Our target is a type II toxin-antitoxin RelE/ParE family toxin from Mobiluncus mulieris: MSWEIIFSDEVAAWYQGLDLKTMNKADAVLSLLAEKGNQLRMPHSKALGSGLYELRFDANRVSHRITYVFEPVAKVITLTAFRKQRQNERQEIERARRVQERYLRAREEGKRDD

We start from this 85-residue minibinder: MGRIKFKSREQLEKFVEAALKHFSAYSKLSEDAKRKKLEEAMEYLKEEYEVEETDDDDLTIDFDPSSSGGKGFSLSKLFEKFWGR

Modelled complex:
Amino acid sequence: MSWEIIFSDEVAAWYQGLDLKTMNKADAVLSLLAEKGNQLRMPHSKALGSGLYELRFDANRVSHRITYVFEPVAKVITLTAFRKQRQNERQEIERARRVQERYLRAREEGKRDD
Amino acid sequence: MGRIKFKSREQLEKFVEAALKHFSAYSKLSEDAKRKKLEEAMEYLKEEYEVEETDDDDLTIDFDPSSSGGKGFSLSKLFEKFWGR
Repeated sequence: MSWEIIFSDEVAAWYQGLDLKTMNKADAVLSLLAEKGNQLRMPHSKALGSGLYELRFDANRVSHRITYVFEPVAKVITLTAFRKQRQNERQEIERARRVQERYLRAREEGKRDD
Repeated sequence: MGRIKFKSREQLEKFVEAALKHFSAYSKLSEDAKRKKLEEAMEYLKEEYEVEETDDDDLTIDFDPSSSGGKGFSLSKLFEKFWGR
């Protein structure tokens, strides 16, 4: 099955700031997501509930997270990107839920793209 | 097949430049030379991946999503070949 990944402006901007090693790892895990889609599991993907997912990878001793949702047919819509830290994870997941809610509301009102 | 959709040629160019700026040969160029090199890199990317422009101005890159030895999508590795050719 072929999956289509669509970058939010936030995730695209995050990518622009990556060092080379992190970029290489991000490319690899994005390729896995494009291959596996909704079949991608831990350690690379974790369900956060209510249709929100996080893509996971480590580079240079930093844990990276990209949040995303699925859309028909075989689409992955990325939402946020952050570096996981003990103090910020809860806040970043809450932020990703707000971005998801905004996305879902816009879709309901007019089927807007990100 | 895997696919990445970019909202515009500009978005794809930003991804490409983000990869290029890690190469000292690129980062040392004048702004005019960087622009020309970016155009060359965009053409090289189109030679290595299947790139389609849709009716909505979106661009898609189709790639073989290798899970083991082959390369799925990798701009850093693509441009290592670009400089080393």

The site combines a target strand, Trp3 to Phe7, with helices and loops from Asp9 to Glu35. The binder pairs its first strand with the target's and sets helices and loops against the rest. Every structure and outcome here is a computer prediction, with nothing measured.

Each candidate is made from the best design so far, the reference. Mutations are always in the binder, and three-letter names belong to the target unless I say otherwise.

We begin with histidine 22 to asparagine and phenylalanine 63 to isoleucine. The histidine hydrogen-bonds to the Leu18 backbone, while the phenylalanine rests against Ser31 and Ala34. Predicted binding is essentially unchanged, so the reference stays. The asparagine bonds to the Leu20 backbone instead, and new contacts nearby may offset the isoleucine's looser fit.

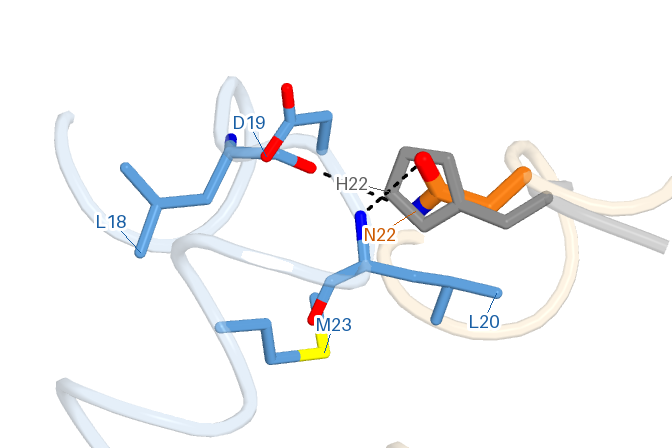
Histidine 22 (gray) to asparagine (orange), with target Leu18, Asp19 and Leu20 in blue. Only one of the repeated predictions is pictured each time, with dashes for its possible hydrogen bonds; the text goes by what most predictions agree on, which may be fewer bonds.

Next come arginine 3 to phenylalanine, in the strand paired with Trp3 and Ile5, and phenylalanine 73 to tyrosine, in a loop touching Asp27 and Ser31. This candidate is predicted to bind far worse. Both positions keep their backbone hydrogen bonds, so the contacts leave the drop unexplained.

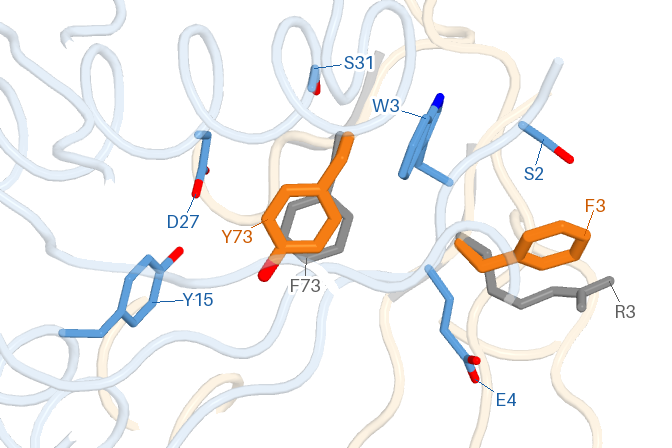
Arginine 3 to phenylalanine and phenylalanine 73 to tyrosine, with Glu4, Asp27 and Ser31.

Now take alanine 18 to proline, alanine 19 to glycine and phenylalanine 63 to methionine. The first alanine touches Gln16, the second grazes Met23, and the ring meets Ser31 and Ala34. The set is computed to be highly unfavorable. No reliable pose emerges, perhaps because proline and glycine destabilize the binder's first helix.

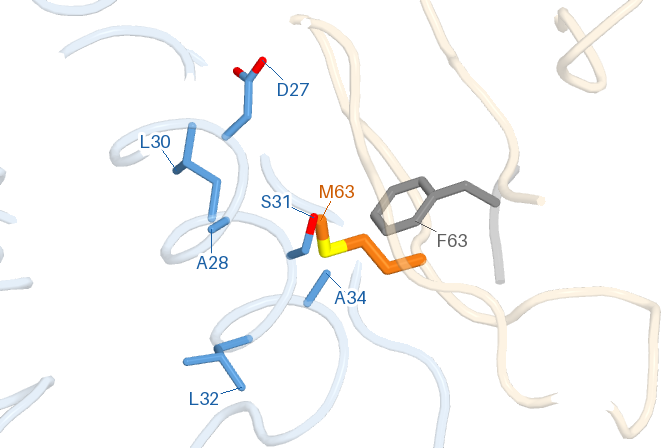
Phenylalanine 63 to methionine, overlaid on the reference pose near Ser31 and Ala34.

Arginine 3 to lysine, beside Glu4, comes with alanine 18 to phenylalanine, against Gln16. Together they are predicted to diminish binding sharply. The binder's placement becomes uncertain; possibly a ring cannot fit where a methyl group sat.

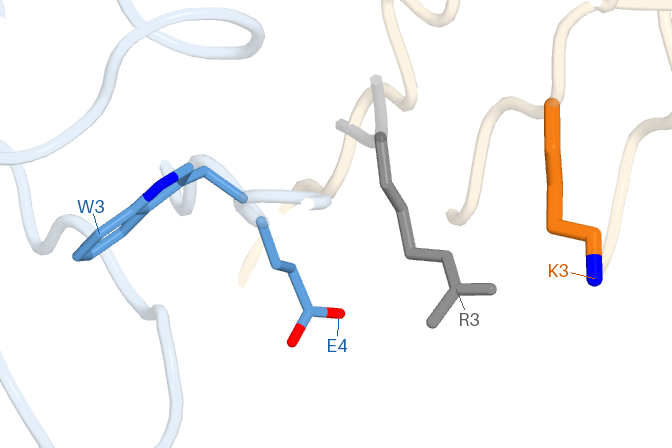
Arginine 3 to lysine, overlaid on the reference pose near Trp3 and Glu4.

Consider histidine 22 to isoleucine, at the Leu18 loop, with phenylalanine 63 to glutamine, against Ser31 and Ala34. Predicted binding is much worse. Without a dependable pose, we can only suspect the loss of a hydrogen-bonding side chain and a hydrophobic ring.

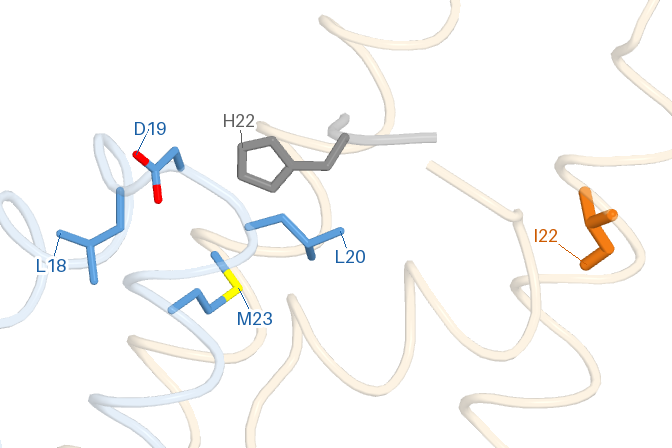
Histidine 22 to isoleucine, overlaid on the reference pose near Leu18, Asp19 and Leu20.

The next candidate changes isoleucine 4 to leucine and serine 66 to lysine. The isoleucine leans on Phe7, and the serine only brushes Glu35. The pair is predicted to boost binding and becomes the reference. Leucine reaches both Ile5 and Phe7, while lysine lies against Glu35. Fuller hydrophobic packing and complementary charge could each contribute.

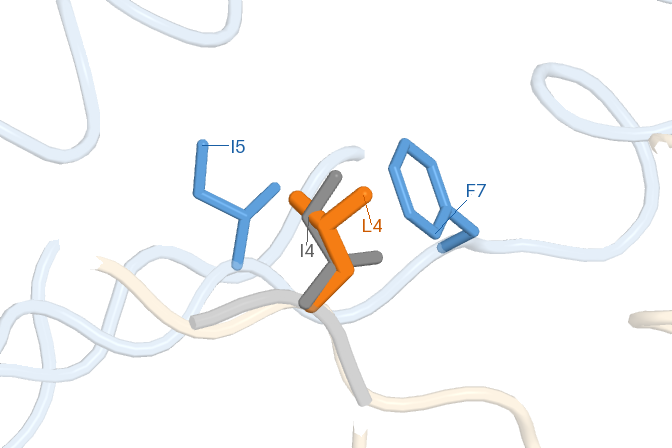
Isoleucine 4 to leucine, with Ile5 and Phe7.

Then we have lysine 7 to glutamine and phenylalanine 73 to lysine. The original lysine forms a salt bridge with Asp9, and the ring lies on Asp27. The computed effect is strongly unfavorable. Glutamine bonds to the Phe7 backbone, but the bridge is gone and the new lysine hardly reaches Asp27 or Ser31. Either loss may matter.

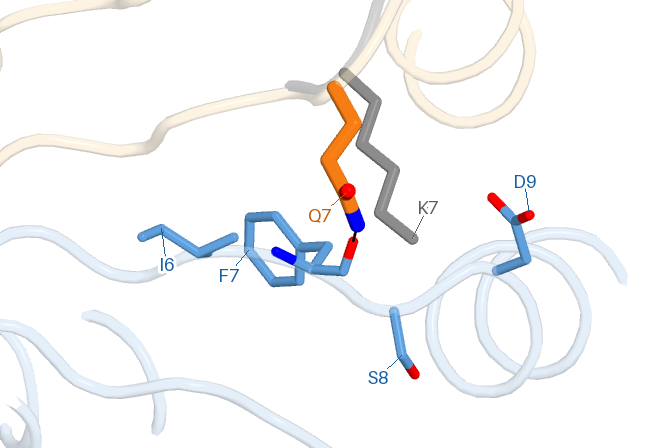
Lysine 7 to glutamine, with Ile6, Phe7 and Asp9.

Take lysine 5 to arginine and serine 76 to tyrosine. The lysine bridges to Glu4 and pairs with the Ile5 backbone; the serine hydrogen-bonds to Asn24. This candidate is predicted to bind better, and both mutations carry forward. Arginine keeps those contacts and adds a backbone bond to Phe7, while tyrosine settles on Leu20. Longer strand pairing and added packing plausibly outweigh the salt bridges lost at binder positions 3 and 7.

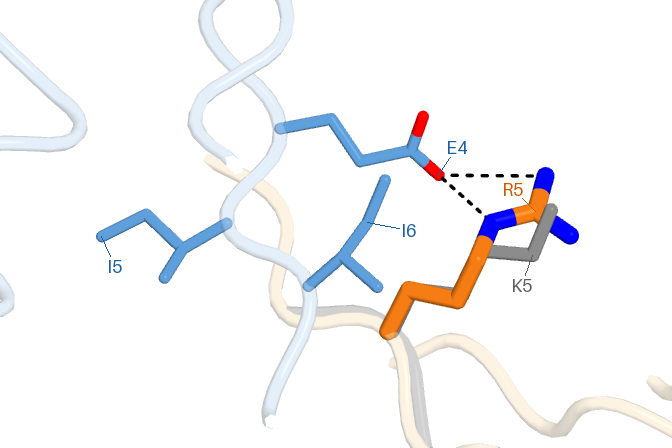
Lysine 5 to arginine, with Glu4, Ile5 and Ile6.

Now come phenylalanine 15 to leucine, proline 65 to arginine and phenylalanine 73 to leucine. The first ring sits among Phe7, Ala12 and Tyr15, the proline on Glu35, and the second ring on Asp27. They are predicted to diminish binding. Both leucines keep their partners, though perhaps covering them less fully, and arginine makes no lasting contact despite the nearby acid.

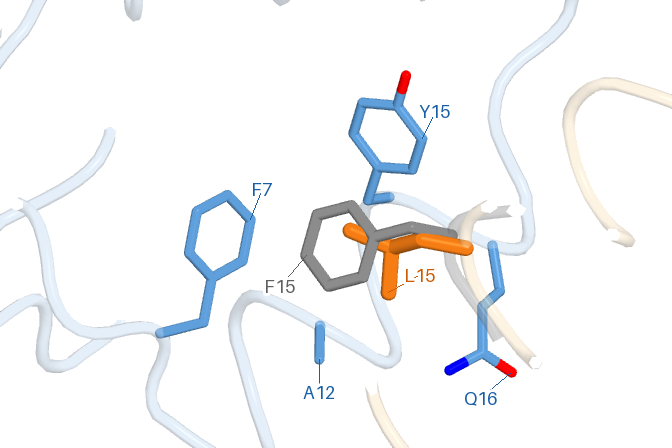
Phenylalanine 15 to leucine, with Phe7, Ala12 and Tyr15.

Another candidate combines arginine 3 to lysine, glutamine 11 to alanine and glutamate 48 to glutamine. The arginine lies by Glu4, the original glutamine hydrogen-bonds to Asp9 and the Phe7 backbone, and the glutamate has no stable target partner. It is predicted to bind far worse. Lysine preserves the strand pairing, but alanine loses touch with the target, making it the likeliest cause.

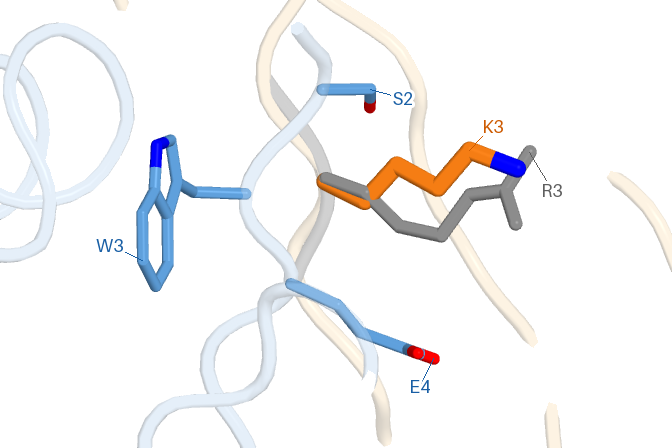
Arginine 3 to lysine, with Ser2, Trp3 and Glu4.

Next are arginine 3 to glutamate, lysine 14 to arginine and leucine 75 to isoleucine, at positions touching Glu4, Gln16 and Tyr15 respectively. The combination is computed to be very unfavorable. The new arginine gains a hydrogen bond to Gln16, but isoleucine leaves Tyr15 and glutamate puts negative charge beside Glu4. Repulsion may help explain why the strand's backbone bond to Phe7 disappears.

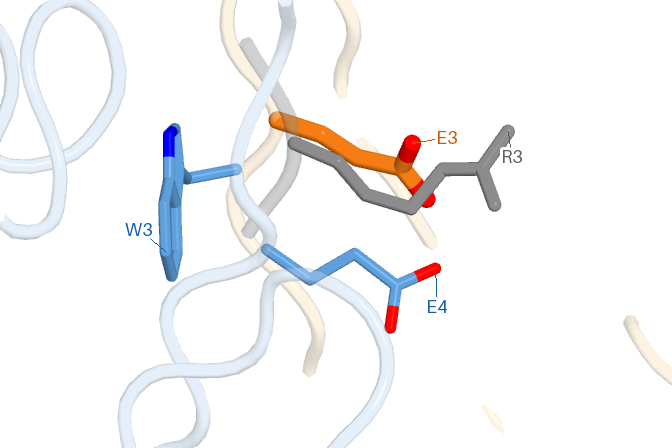
Arginine 3 to glutamate, with Trp3 and Glu4.

Within the binder's first helix, take glutamine 11 to phenylalanine, phenylalanine 15 to valine and lysine 21 to leucine. The first two both touch Phe7 and Ala12; the lysine now has no steady partner. Predicted binding falls steeply. The new ring touches only Asp9, valine only Tyr15, and leucine nothing consistently. Lost hydrogen bonds and thinner packing probably both count.

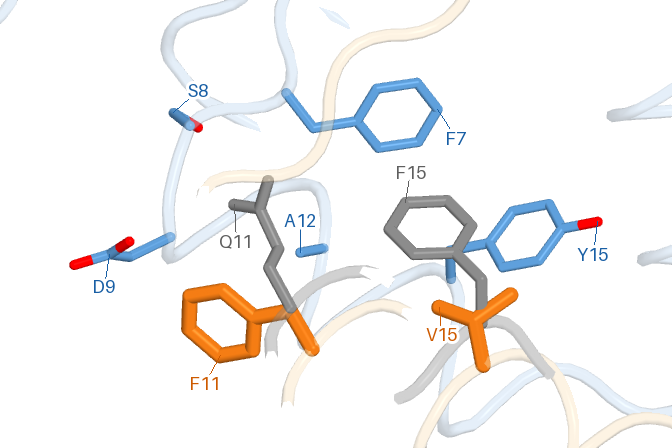
Glutamine 11 to phenylalanine and phenylalanine 15 to valine, with Phe7, Asp9 and Tyr15.

Over that same Phe7 and Ala12 patch, we try glutamine 11 to alanine with phenylalanine 15 to isoleucine. This candidate is predicted to bind worse. Alanine disengages and isoleucine retains only Tyr15, suggesting that these shorter side chains cannot span the patch.

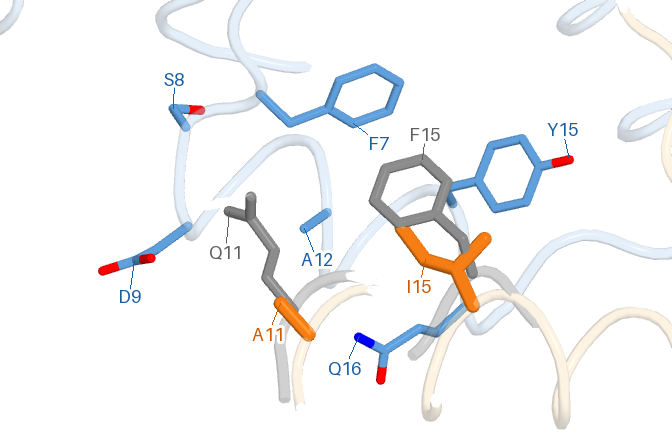
Glutamine 11 to alanine and phenylalanine 15 to isoleucine, with Phe7, Ala12 and Tyr15.

Now consider arginine 3 to lysine, serine 68 to asparagine and leucine 75 to phenylalanine. The arginine touches Glu4, the serine has no regular target contact, and the leucine meets Tyr15. The set is computed to be favorable and becomes the reference. Lysine keeps the strand pairing, asparagine stays uninvolved, and phenylalanine holds Tyr15 and the backbone bond to Asp27. Aromatic packing is a plausible reason, though no mutation is tested alone.

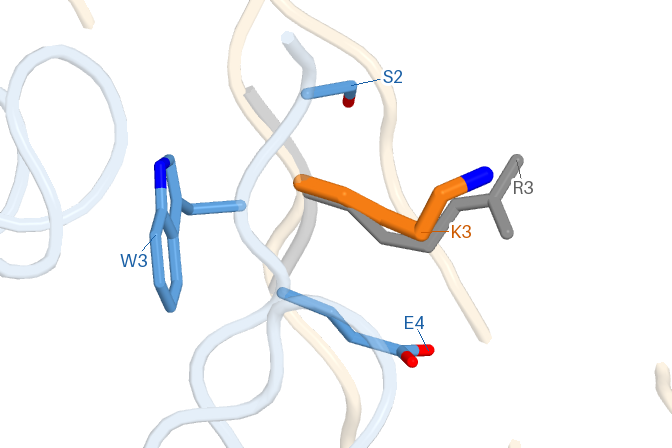
Arginine 3 to lysine, beside Ser2, Trp3 and Glu4.

On this background come glutamine 11 to alanine, at the contact with Phe7 and Asp9, and glutamate 48 to glutamine, off the interface. The pair is predicted to diminish binding. Only the contacts of binder position 11 vanish, again pointing toward its hydrogen bonds and packing.

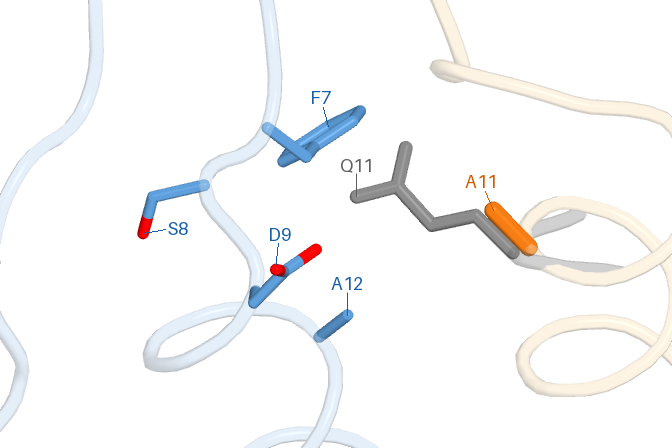
Glutamine 11 to alanine, with Phe7, Asp9 and Ala12.

In the binder's loops, we have proline 65 to arginine and serine 74 to asparagine. The proline rests on Glu35, and the serine skims Asn24 and Asp27. The computed result is unfavorable. Asparagine gains a hydrogen bond to Asn24, but arginine leaves Glu35 and the binder's Phe75 slips off Tyr15, which may cost more.

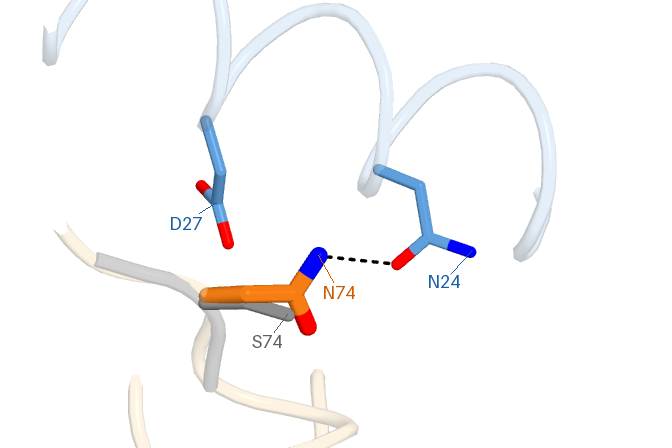
Serine 74 to asparagine, with Asn24 and Asp27.

Arginine 5 to asparagine and phenylalanine 75 to isoleucine alter the partners of Glu4 and Tyr15. The candidate is predicted to bind worse. Strand pairing survives, but the salt bridge becomes a hydrogen bond and a smaller side chain meets Tyr15. Either could be responsible.

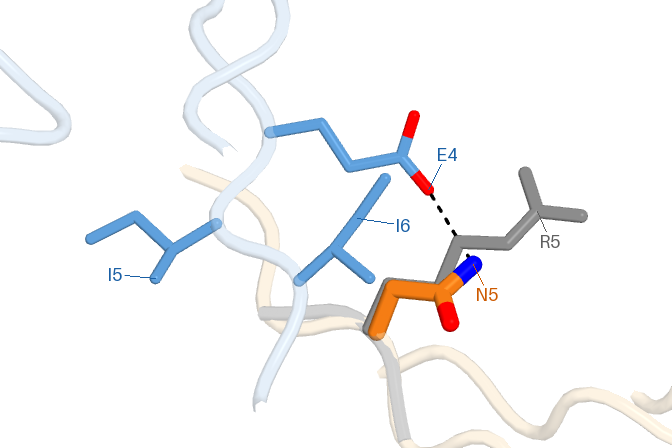
Arginine 5 to asparagine, with Glu4, Ile5 and Ile6.

Take serine 74 to glutamine, at the fringe of Asn24 and Asp27, with phenylalanine 75 to arginine, against Tyr15. These are predicted to diminish binding greatly. Glutamine remains peripheral. Arginine reaches Tyr15 and Met23, yet the binder's Phe15 loses Phe7 and Ala12, as though the charge disturbs the hydrophobic cluster.

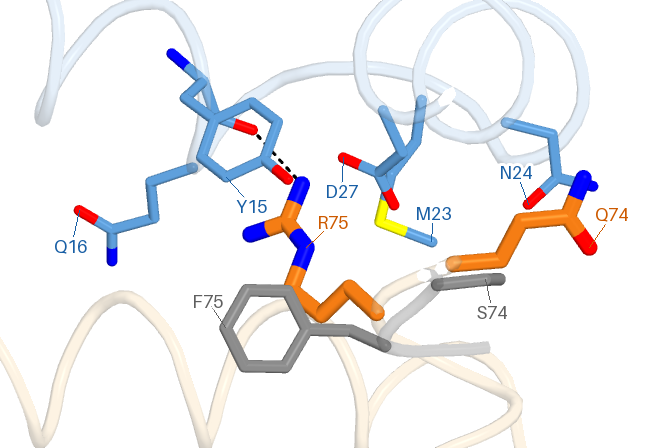
Serine 74 to glutamine and phenylalanine 75 to arginine, with Tyr15, Met23 and Asp27.

We turn to lysine 14 to arginine and phenylalanine 73 to arginine. The lysine touches Gln16, and the phenylalanine's backbone bonds to Ser31. The pair is computed to be unfavorable. A hydrogen bond to Gln16 appears, but the Ser31 bond and the strand's backbone bond to Phe7 are lost, probably outweighing it.

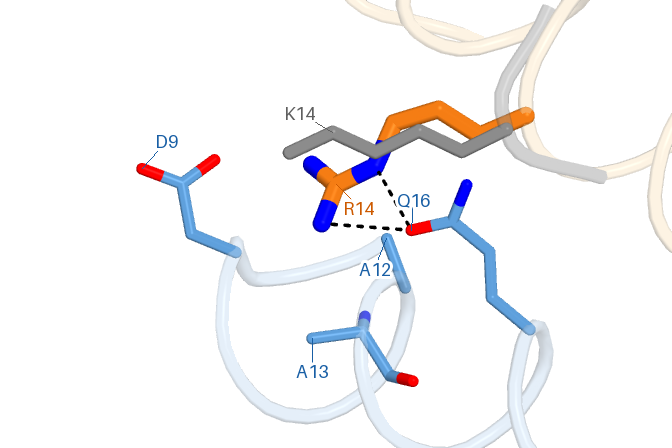
Lysine 14 to arginine, with Ala12 and Gln16.

The best design overall therefore carries binder Lys3, Leu4, Arg5, Lys66, Asn68, Phe75 and Tyr76. It has a confidently modelled interface and is predicted to bind far better than the start.

Here is its sequence: MGKLRFKSREQLEKFVEAALKHFSAYSKLSEDAKRKKLEEAMEYLKEEYEVEETDDDDLTIDFDPKSNGGKGFSFYKLFEKFWGR

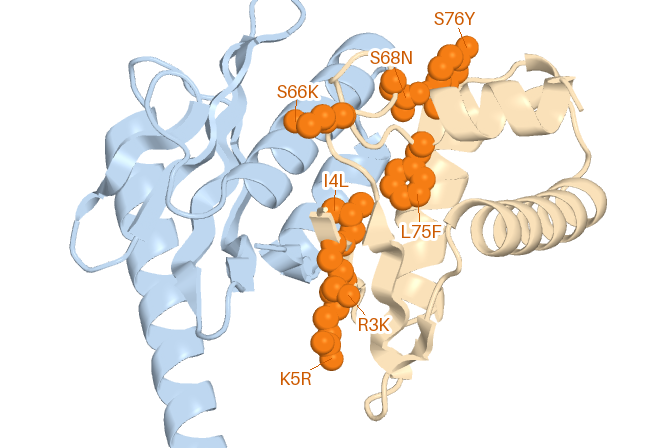
The final complex, with the target pale blue, the binder pale orange and mutated side chains as orange spheres.

So what does this target want? The predictions favor a binder strand paired along Trp3 to Phe7, with positive side chains at positions 3 and 5 beside Glu4 and leucine between them against Phe7. In the binder's first helix, they favor glutamine 11 for hydrogen bonds, phenylalanine 15 to span Phe7, Ala12 and Tyr15, a small alanine at 18 and a hydrogen-bond donor at 22. Farther along, they favor phenylalanine 73, proline 65 and lysine 66 by Glu35, and aromatic rings at 75 and 76 against Tyr15 and Leu20.

Because the mutations come in groups, the warnings are inferences too. In the binder, the predictions argue against negative charge at 3, losing the glutamine at 11, shrinking 15, helix breakers at 18 and 19, and positive charge at 65, 73 or 75.